The target is an SCP2 domain-containing protein from Chloroflexota, possibly a single domain of it. Its site is mostly helical, a hydrophobic patch bordered by charged and polar residues.

Target sequence: MATREELREALADYVKRGQANERVRRTLKNWNCVMHLQAEDVPGASFTMTITDGELGEIQDGLVGDAADLIIRGNSEDLANIFWGDENPASNYMQGAIKVQGSQDDVMRLDAMAMFIFLDR

Starting 83-residue minibinder: SARKRVRKAFREVVEKIAKVYEENKEKLKTVDDMELYAMYRLVKAALAVLFKYADKVSEDVIKEIAKKSYEKALRELERLIAQ

Structure prediction before any mutation:
């Protein structure tokens, strides 16, 4: 189990790596997306990540906004391991505990971003 | 659990693909993003099916399908490297 602070740190590092990755930046181009992330096993471990026209914004604490385009739910350890880039990103589909809700296009862009960050780890 | 076995088998596949990618990174720099992603999707498609039916397939079937998905992805990656 990861703590709230460990997960936040992992997300912040993930954002930093994404901004530095050319393939990720191309994937994010012309994309606007509000993402809510929830660690279901850790109270208060909820975060919002916003992409505005290809720019990854700062991680915000809590579920900011009335709704999200992507909702990602899972246990804290699995979420942290994906965002630190030390683990196989395909595990977010494999465990059944990680659920991704959103349009097919938004899910595909999230999936591509995760793959490119993992490949350049 | 059955799902855990599927995860383990495909973790190994994706790690092997990542190693080939890293070894050929310079040649792959100019490859179209969506072609590279499509190569990766061959693995994820097989994983999604097996994960859905994990309780109903043997460990040998899991390993064989993981091996075949790796072989397909590797062939595609090798094609991309050779362009």
């Amino acid at each position: 189990m990861a703590t709230r602070e460990e997960l936040r740190e992992a997300l912040a590092d993930y954002v930093k790596r994404g901004q530095a990755n050319e393939r990720v930046r191309r994937t994010l181009k012309n994309w606007n997306c509000v993402m809510h992330l929830q660690a279901e096993d850790v109270p208060g471990a909820s975060f919002t990540m916003t992409i505005t026209d290809g720019e990854l914004g700062e991680i915000q604490d809590g579920l900011v906004g009335d709704a999200a385009d992507l909702i990602i739910r899972g246990n804290s350890e699995d979420l942290a391991n994906i965002f630190w880039g030390d683990e196989n990103p395909a595990s977010n589909y494999m465990q059944g505990a990680i659920k991704v809700q959103g349009s097919q296009d938004d899910v595909m862009r999230l999936d591509a971003m995760a793959m490119f960050i993992f490949l350049d780890r | 659990s059955a799902r855990k076995r599927v995860r383990k088998a495909f973790r190994e596949v994706v790690e092997k693909i990542a190693k080939v990618y890293e070894e050929n990174k310079e040649k792959l720099k100019t490859v179209d993003d969506m072609e590279l992603y499509a190569m990766y999707r061959l693995v994820k498609a097989a994983l999604a099916v097996l994960f859905k039916y994990a309780d109903k397939v043997s460990e040998d079937v899991i390993k064989e399908i993981a091996k075949k998905s790796y072989e397909k992805a590797l062939r595609e990656l090798e094609r991309l490297i050779a362009q």

All structures and outcomes here were computed, so the verdicts reflect predictions rather than measured affinities.

Initially, the binder's second helix laid M34, L36, Y37 and Y40 across the patch formed by target M108, A112, M115 and F116. Its first helix reached target F118 and L119 and formed salt bridges with D120 and R121.

## Variant 1

Y37→M with F51→W underperformed the starting design in silico. The binder's Y37 had lain against target M108, A112 and M115 while hydrogen-bonding to D111, and its F51 had met target Q95 and G96. The variant could not be placed reliably. Methionine lacks tyrosine's ring and hydroxyl, a plausible cost, but either swap could have been responsible.

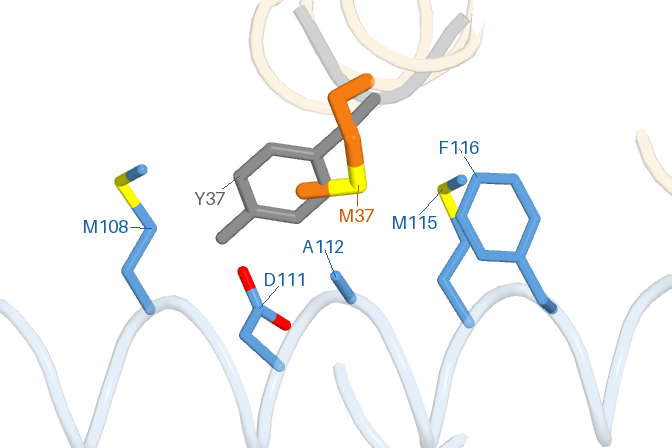
Y37→M beside target M108, D111 and M115, with the old side chain gray, the new one orange and the target's residues blue. The close-ups each come from a single predicted structure, whose polar contacts are dashed; only those that persist from model to model count as bonds in the text.

## Variant 2

The calculation strongly disfavored Y37→N with L47→M relative to the start, and gave no trustworthy binding geometry. Binder L47 had only grazed target A90, so suspicion falls more on position 37, where a small polar asparagine would cover little of the hydrophobic patch.

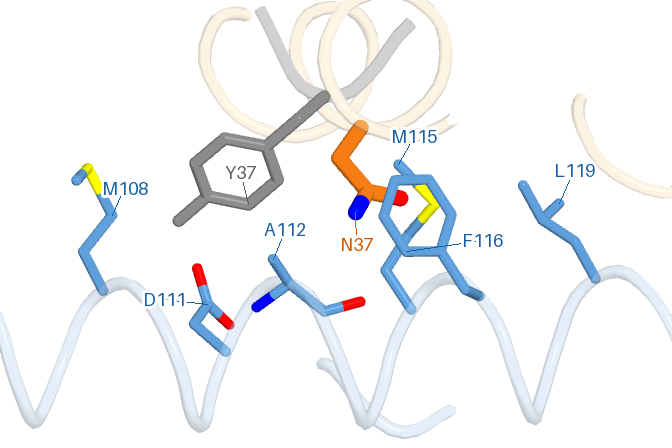
Y37→N, overlaid on the earlier design's pose, near target M108, D111 and M115.

## Variant 3

R7→Y, R11→N and D33→W together scored about level with the start and were not kept. Binder position 33 exchanged salt bridges with target R23 and R26 for tryptophan contacts with T27, M108, R109, A112 and F116. On the binder's first helix, Y7 added target Q95, while N11 stayed peripheral. New surface coverage may have offset the lost charge pairing.

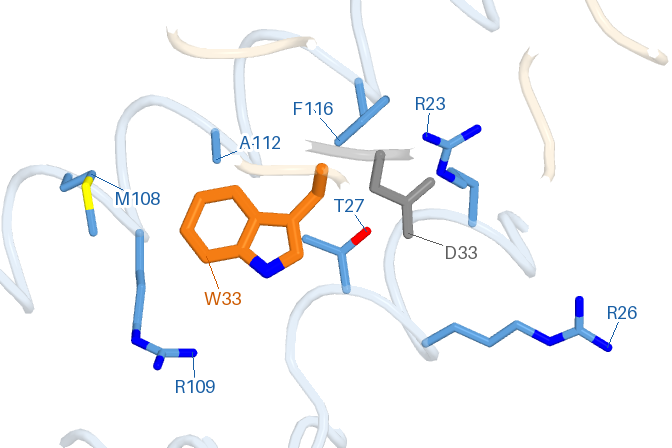
D33→W among target R23, R26, T27 and F116.

## Variant 4

The single swap Y40→M gave a better predicted binder than the start and became the best design so far. From the binder's second helix, tyrosine had touched target M115, whereas methionine also reached L119. Binder L36 gained target L119 too, and binder K44 gained target M115. The flexible, nonpolar chain probably allowed fuller coverage of the patch.

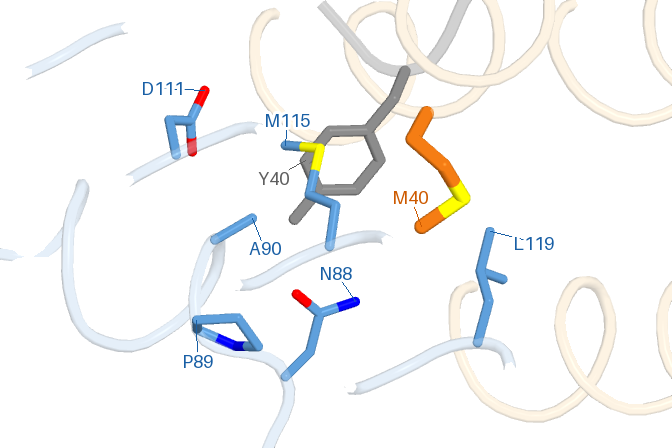
Y40→M with target M115 and L119.

## Variant 5

Combining V14→R, Y37→F and K56→E was inferior by the score to variant 4. Binder F37 retained tyrosine's neighbors and added target F116, but lost the hydrogen bond to D111. Binder R14 traded target N88 for a bond to the D86 backbone, and position 56 stayed off the interface. The missing hydroxyl is a possible cause, though it was not tested alone.

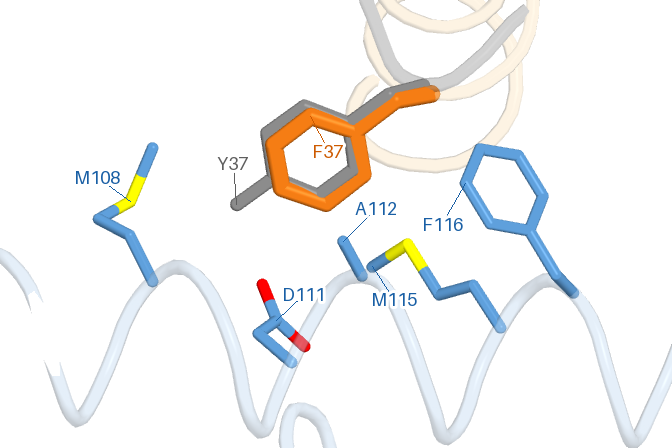
Y37→F beside target D111, M115 and F116.

## Variant 6

E22→R, M40→W and K44→Q outperformed variant 4 in silico, and all were carried forward. Unlike the glutamate before it, binder R22 engaged the target, hydrogen-bonding to the L119 backbone. The broad ring of W40 added target F118 to M115 and L119. Q44 kept only target A90 and gave up the salt bridge to D111, which binder R41 took over. Wider hydrophobic coverage and the backbone bond may both have helped, but their shares cannot be separated.

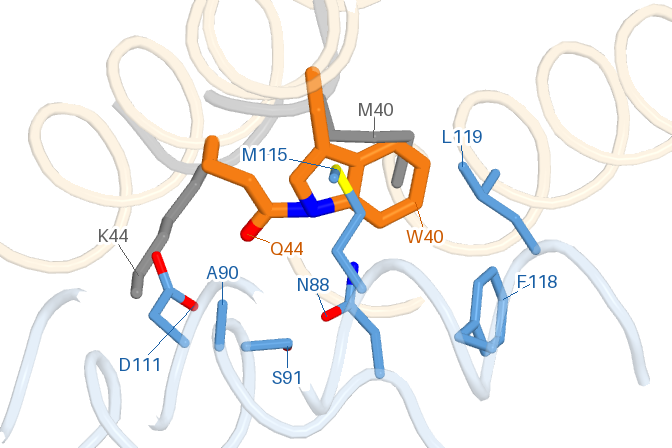
K44→Q and M40→W facing target A90, D111, M115, F118 and L119.

## Variant 7

With D33→E, L36→K and L47→I, the design was a far poorer predicted binder than variant 6, and its placement was uncertain. Binder L36 had rested against target R23 and F116, so lysine there might put positive charge beside both an arginine and a nonpolar ring. Lengthening the salt-bridging D33, or reshaping L47 beside target S91, could also have contributed.

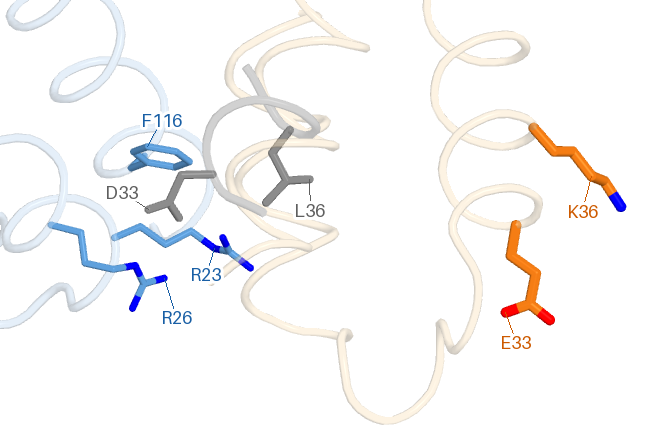
L36→K and D33→E, superimposed on the earlier design's pose, near target R23, R26 and F116.

## Variant 8

E15→W with R22→D left the score essentially unchanged, so variant 6 stood. Binder W15 replaced a salt bridge to target R121 with packing against F118 and R121, while D22 lost hold of target L119. Target D120 switched from a salt bridge with binder K25 to a hydrogen bond with binder Y21. These exchanges along the first helix appear to have balanced.

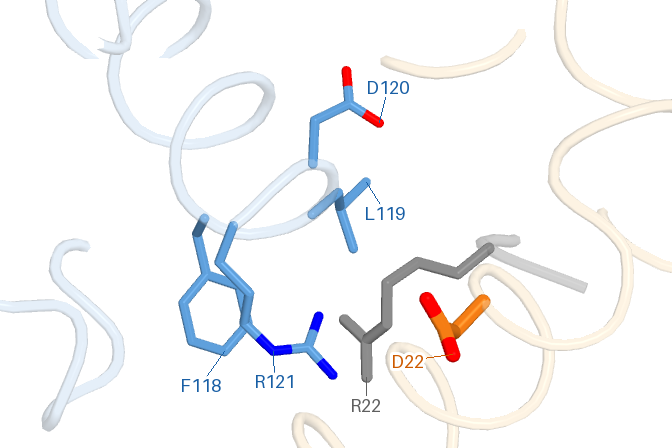
R22→D near target L119, D120 and R121.

## Variant 9

Y21→H, R22→W and L36→I underperformed variant 6 in silico by a wide margin. Binder Y21 and R22 had both engaged target L119, and L36 had adjoined target R23 and F116. Disturbing this end of the patch at several points may have been too much, although no dependable complex emerged to confirm it.

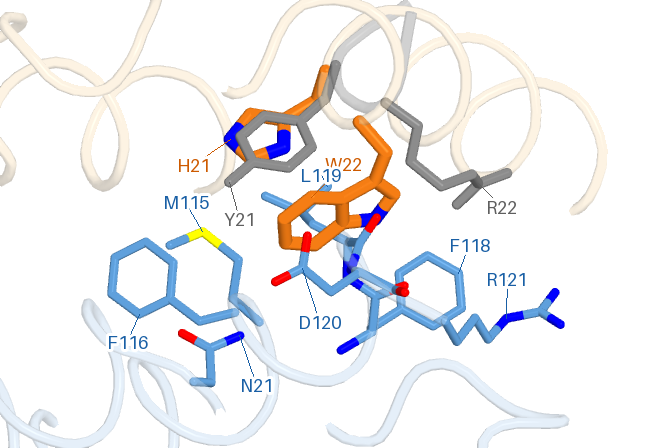
R22→W and Y21→H, laid onto the earlier design's pose, around target L119 and D120.

## Variant 10

The pair K25→E and Y37→H was disfavored by the calculation against variant 6. Reversing the charge at binder position 25 removed its salt bridge to target D120. H37 preserved tyrosine's contacts, including the hydrogen bond to target D111. The cost could reflect the lost charge pair, histidine's smaller and more polar ring, or both.

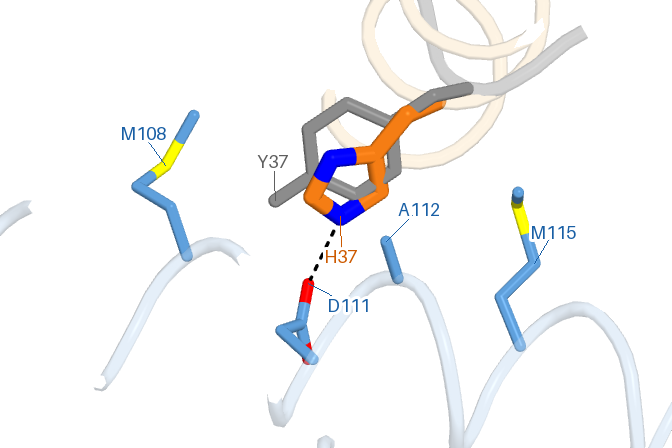
Y37→H against target M108, D111, A112 and M115.

## Variant 11

R3→Q was neither favored nor disfavored relative to variant 6 and was not retained. Neither side chain made lasting contact with the target from the start of the first helix. A new hydrogen bond from binder R11 to the target's D86 backbone brought no evident benefit.

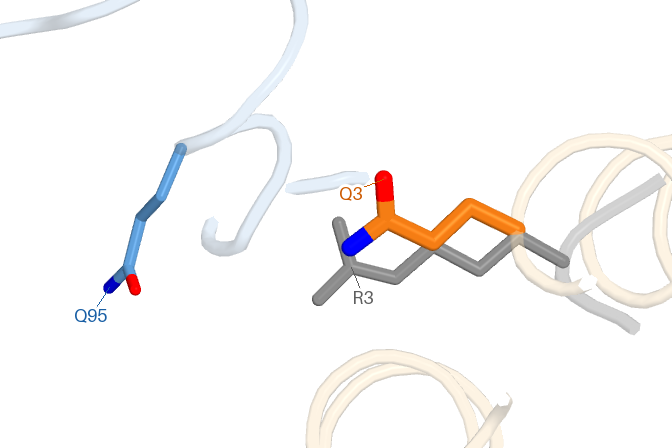
R3→Q shown with target Q95.

## Variant 12

L28→Y with F51→N proved far inferior to variant 6 by the score, leaving the binding geometry unresolved. Binder L28 had hydrogen-bonded through its backbone to target R23, and F51 had leaned on target Q95. Added bulk at one end of the interface and a lost ring at the other are both plausible causes.

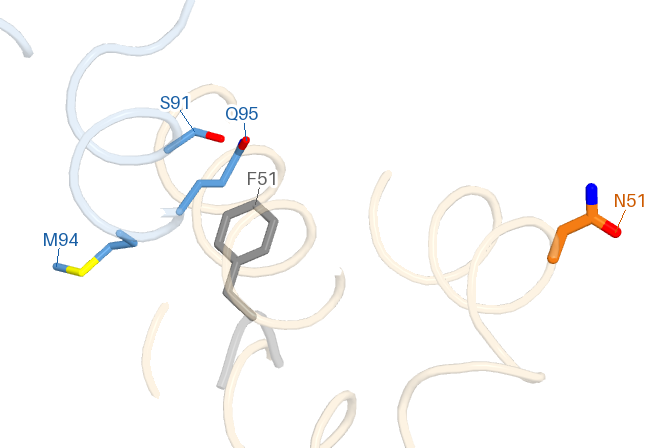
F51→N, overlaid on the earlier design's pose, near target S91, M94 and Q95.

## Variant 13

K29→E, V31→Y and L47→T made a much poorer predicted binder than variant 6. The backbone of binder V31, in the loop between the first two helices, had bonded to target R23, which K29 only brushed. Binder L47 had met target S91. Without a credible model of the new complex, the contacts do not explain the drop.

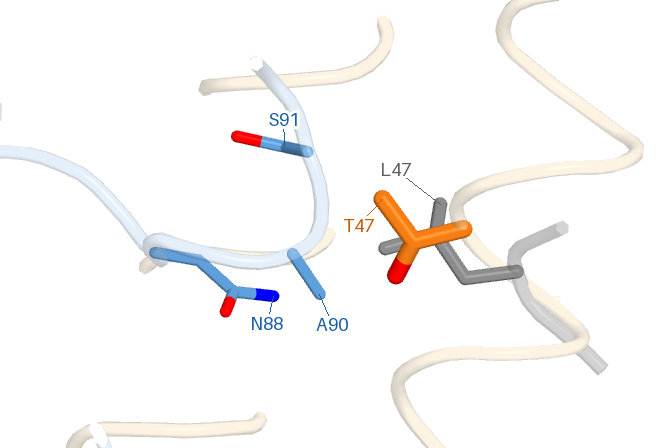
L47→T beside target N88, A90 and S91.

## Variant 14

The calculation favored D33→N with A45→N over variant 6, making this the best design so far. Binder N33 gave up the salt bridges to target R23 and R26 but hydrogen-bonded to T27 and to R23, including its backbone, while staying against R26 and F116. An amide can donate as well as accept hydrogen bonds, which may suit this polar edge. Binder position 45 made no stable contact either way, so N33 is the likelier contributor, though it was not isolated.

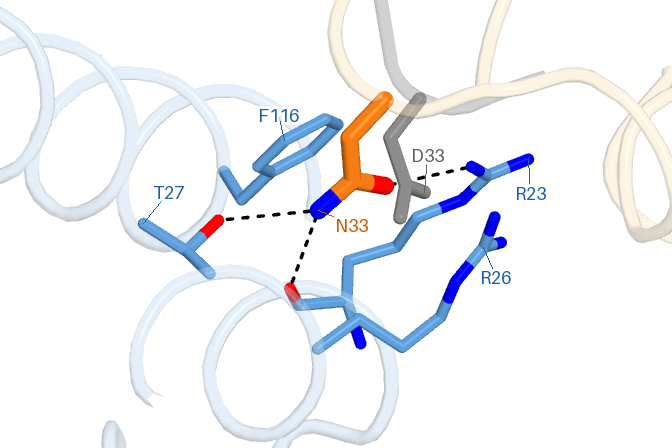
D33→N among target R23, R26, T27 and F116.

## Variant 15

E12→K, V14→K and L42→I performed about the same as variant 14 in silico and were not adopted. Binder positions 12 and 42 remained off the interface. K14 kept target F118 but lost N88, while binder A18 gained target F118. Small losses at binder L36 and Q44 also seemed tolerable.

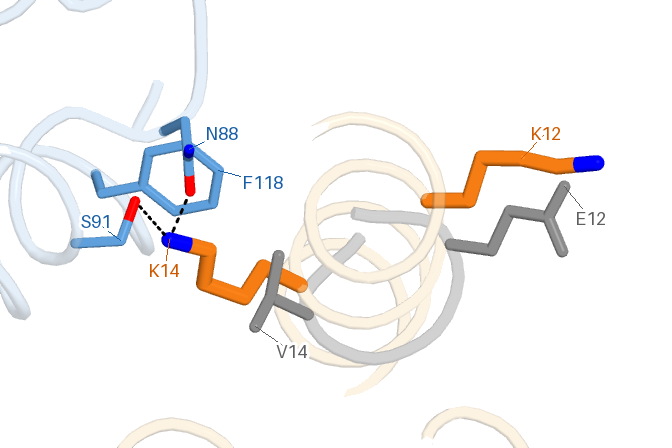
V14→K and E12→K with target N88, S91 and F118.

## Variant 16

Y21→I, W40→L and F51→W were heavily disfavored by the calculation compared with variant 14, and no convincing arrangement was found. Binder Y21 had covered target L119, and W40 had spanned target M115, F118 and L119, so smaller side chains may have left that surface exposed. Enlarging binder F51 beside target M94 and Q95 may also have hurt.

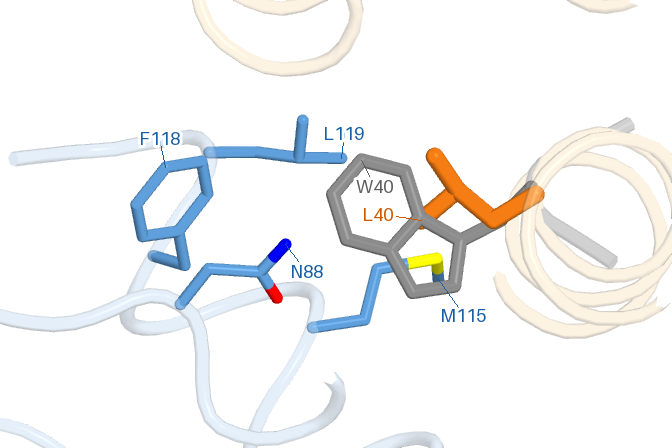
W40→L, superimposed on the earlier design's pose, near target M115, F118 and L119.

## The final design and the target's preferences

Variant 14 was the best overall, carrying E22→R, D33→N, Y40→W, K44→Q and A45→N. It was far superior to the start by the score, with a moderately confident predicted interface.

Final sequence: SARKRVRKAFREVVEKIAKVYRENKEKLKTVDNMELYAMWRLVQNALAVLFKYADKVSEDVIKEIAKKSYEKALRELERLIAQ

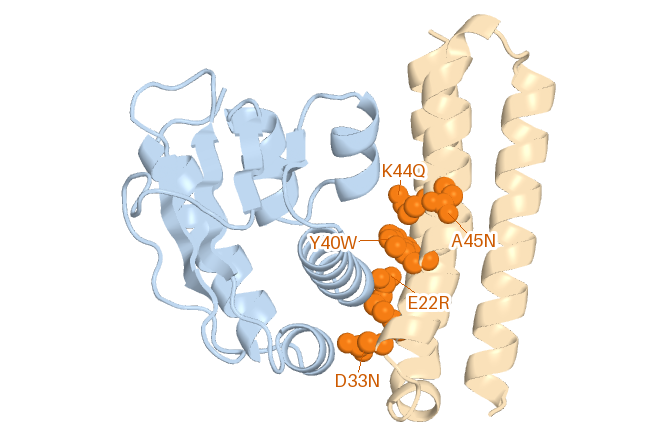
The final complex, with the target pale blue, the binder pale orange and side chains that differ from the start as orange spheres.

The predictions favor an aromatic center on the binder's second helix: tyrosine at 37 to cover target M108, A112 and M115 and bond to D111, and tryptophan at 40 to span target M115, F118 and L119. Around it, they favor retaining binder L36 against target F116, Y21 against target L119, and F51 against target M94 and Q95.

At the rim, the favored designs offered polar partners: binder N33 for target R23 and T27, R22 for the target's L119 backbone, K25 for target D120, and R41 for target D111. Binder positions 3, 12, 15 and 42 appeared tolerant.

The predictions argue against replacing Y37, charging position 36, reversing the charge at 25, shrinking W40 to leucine, or altering Y21, L47, F51 or the turn from 28 to 31. Each of these cautions rests on combined swaps, so the blame on any single position remains an inference.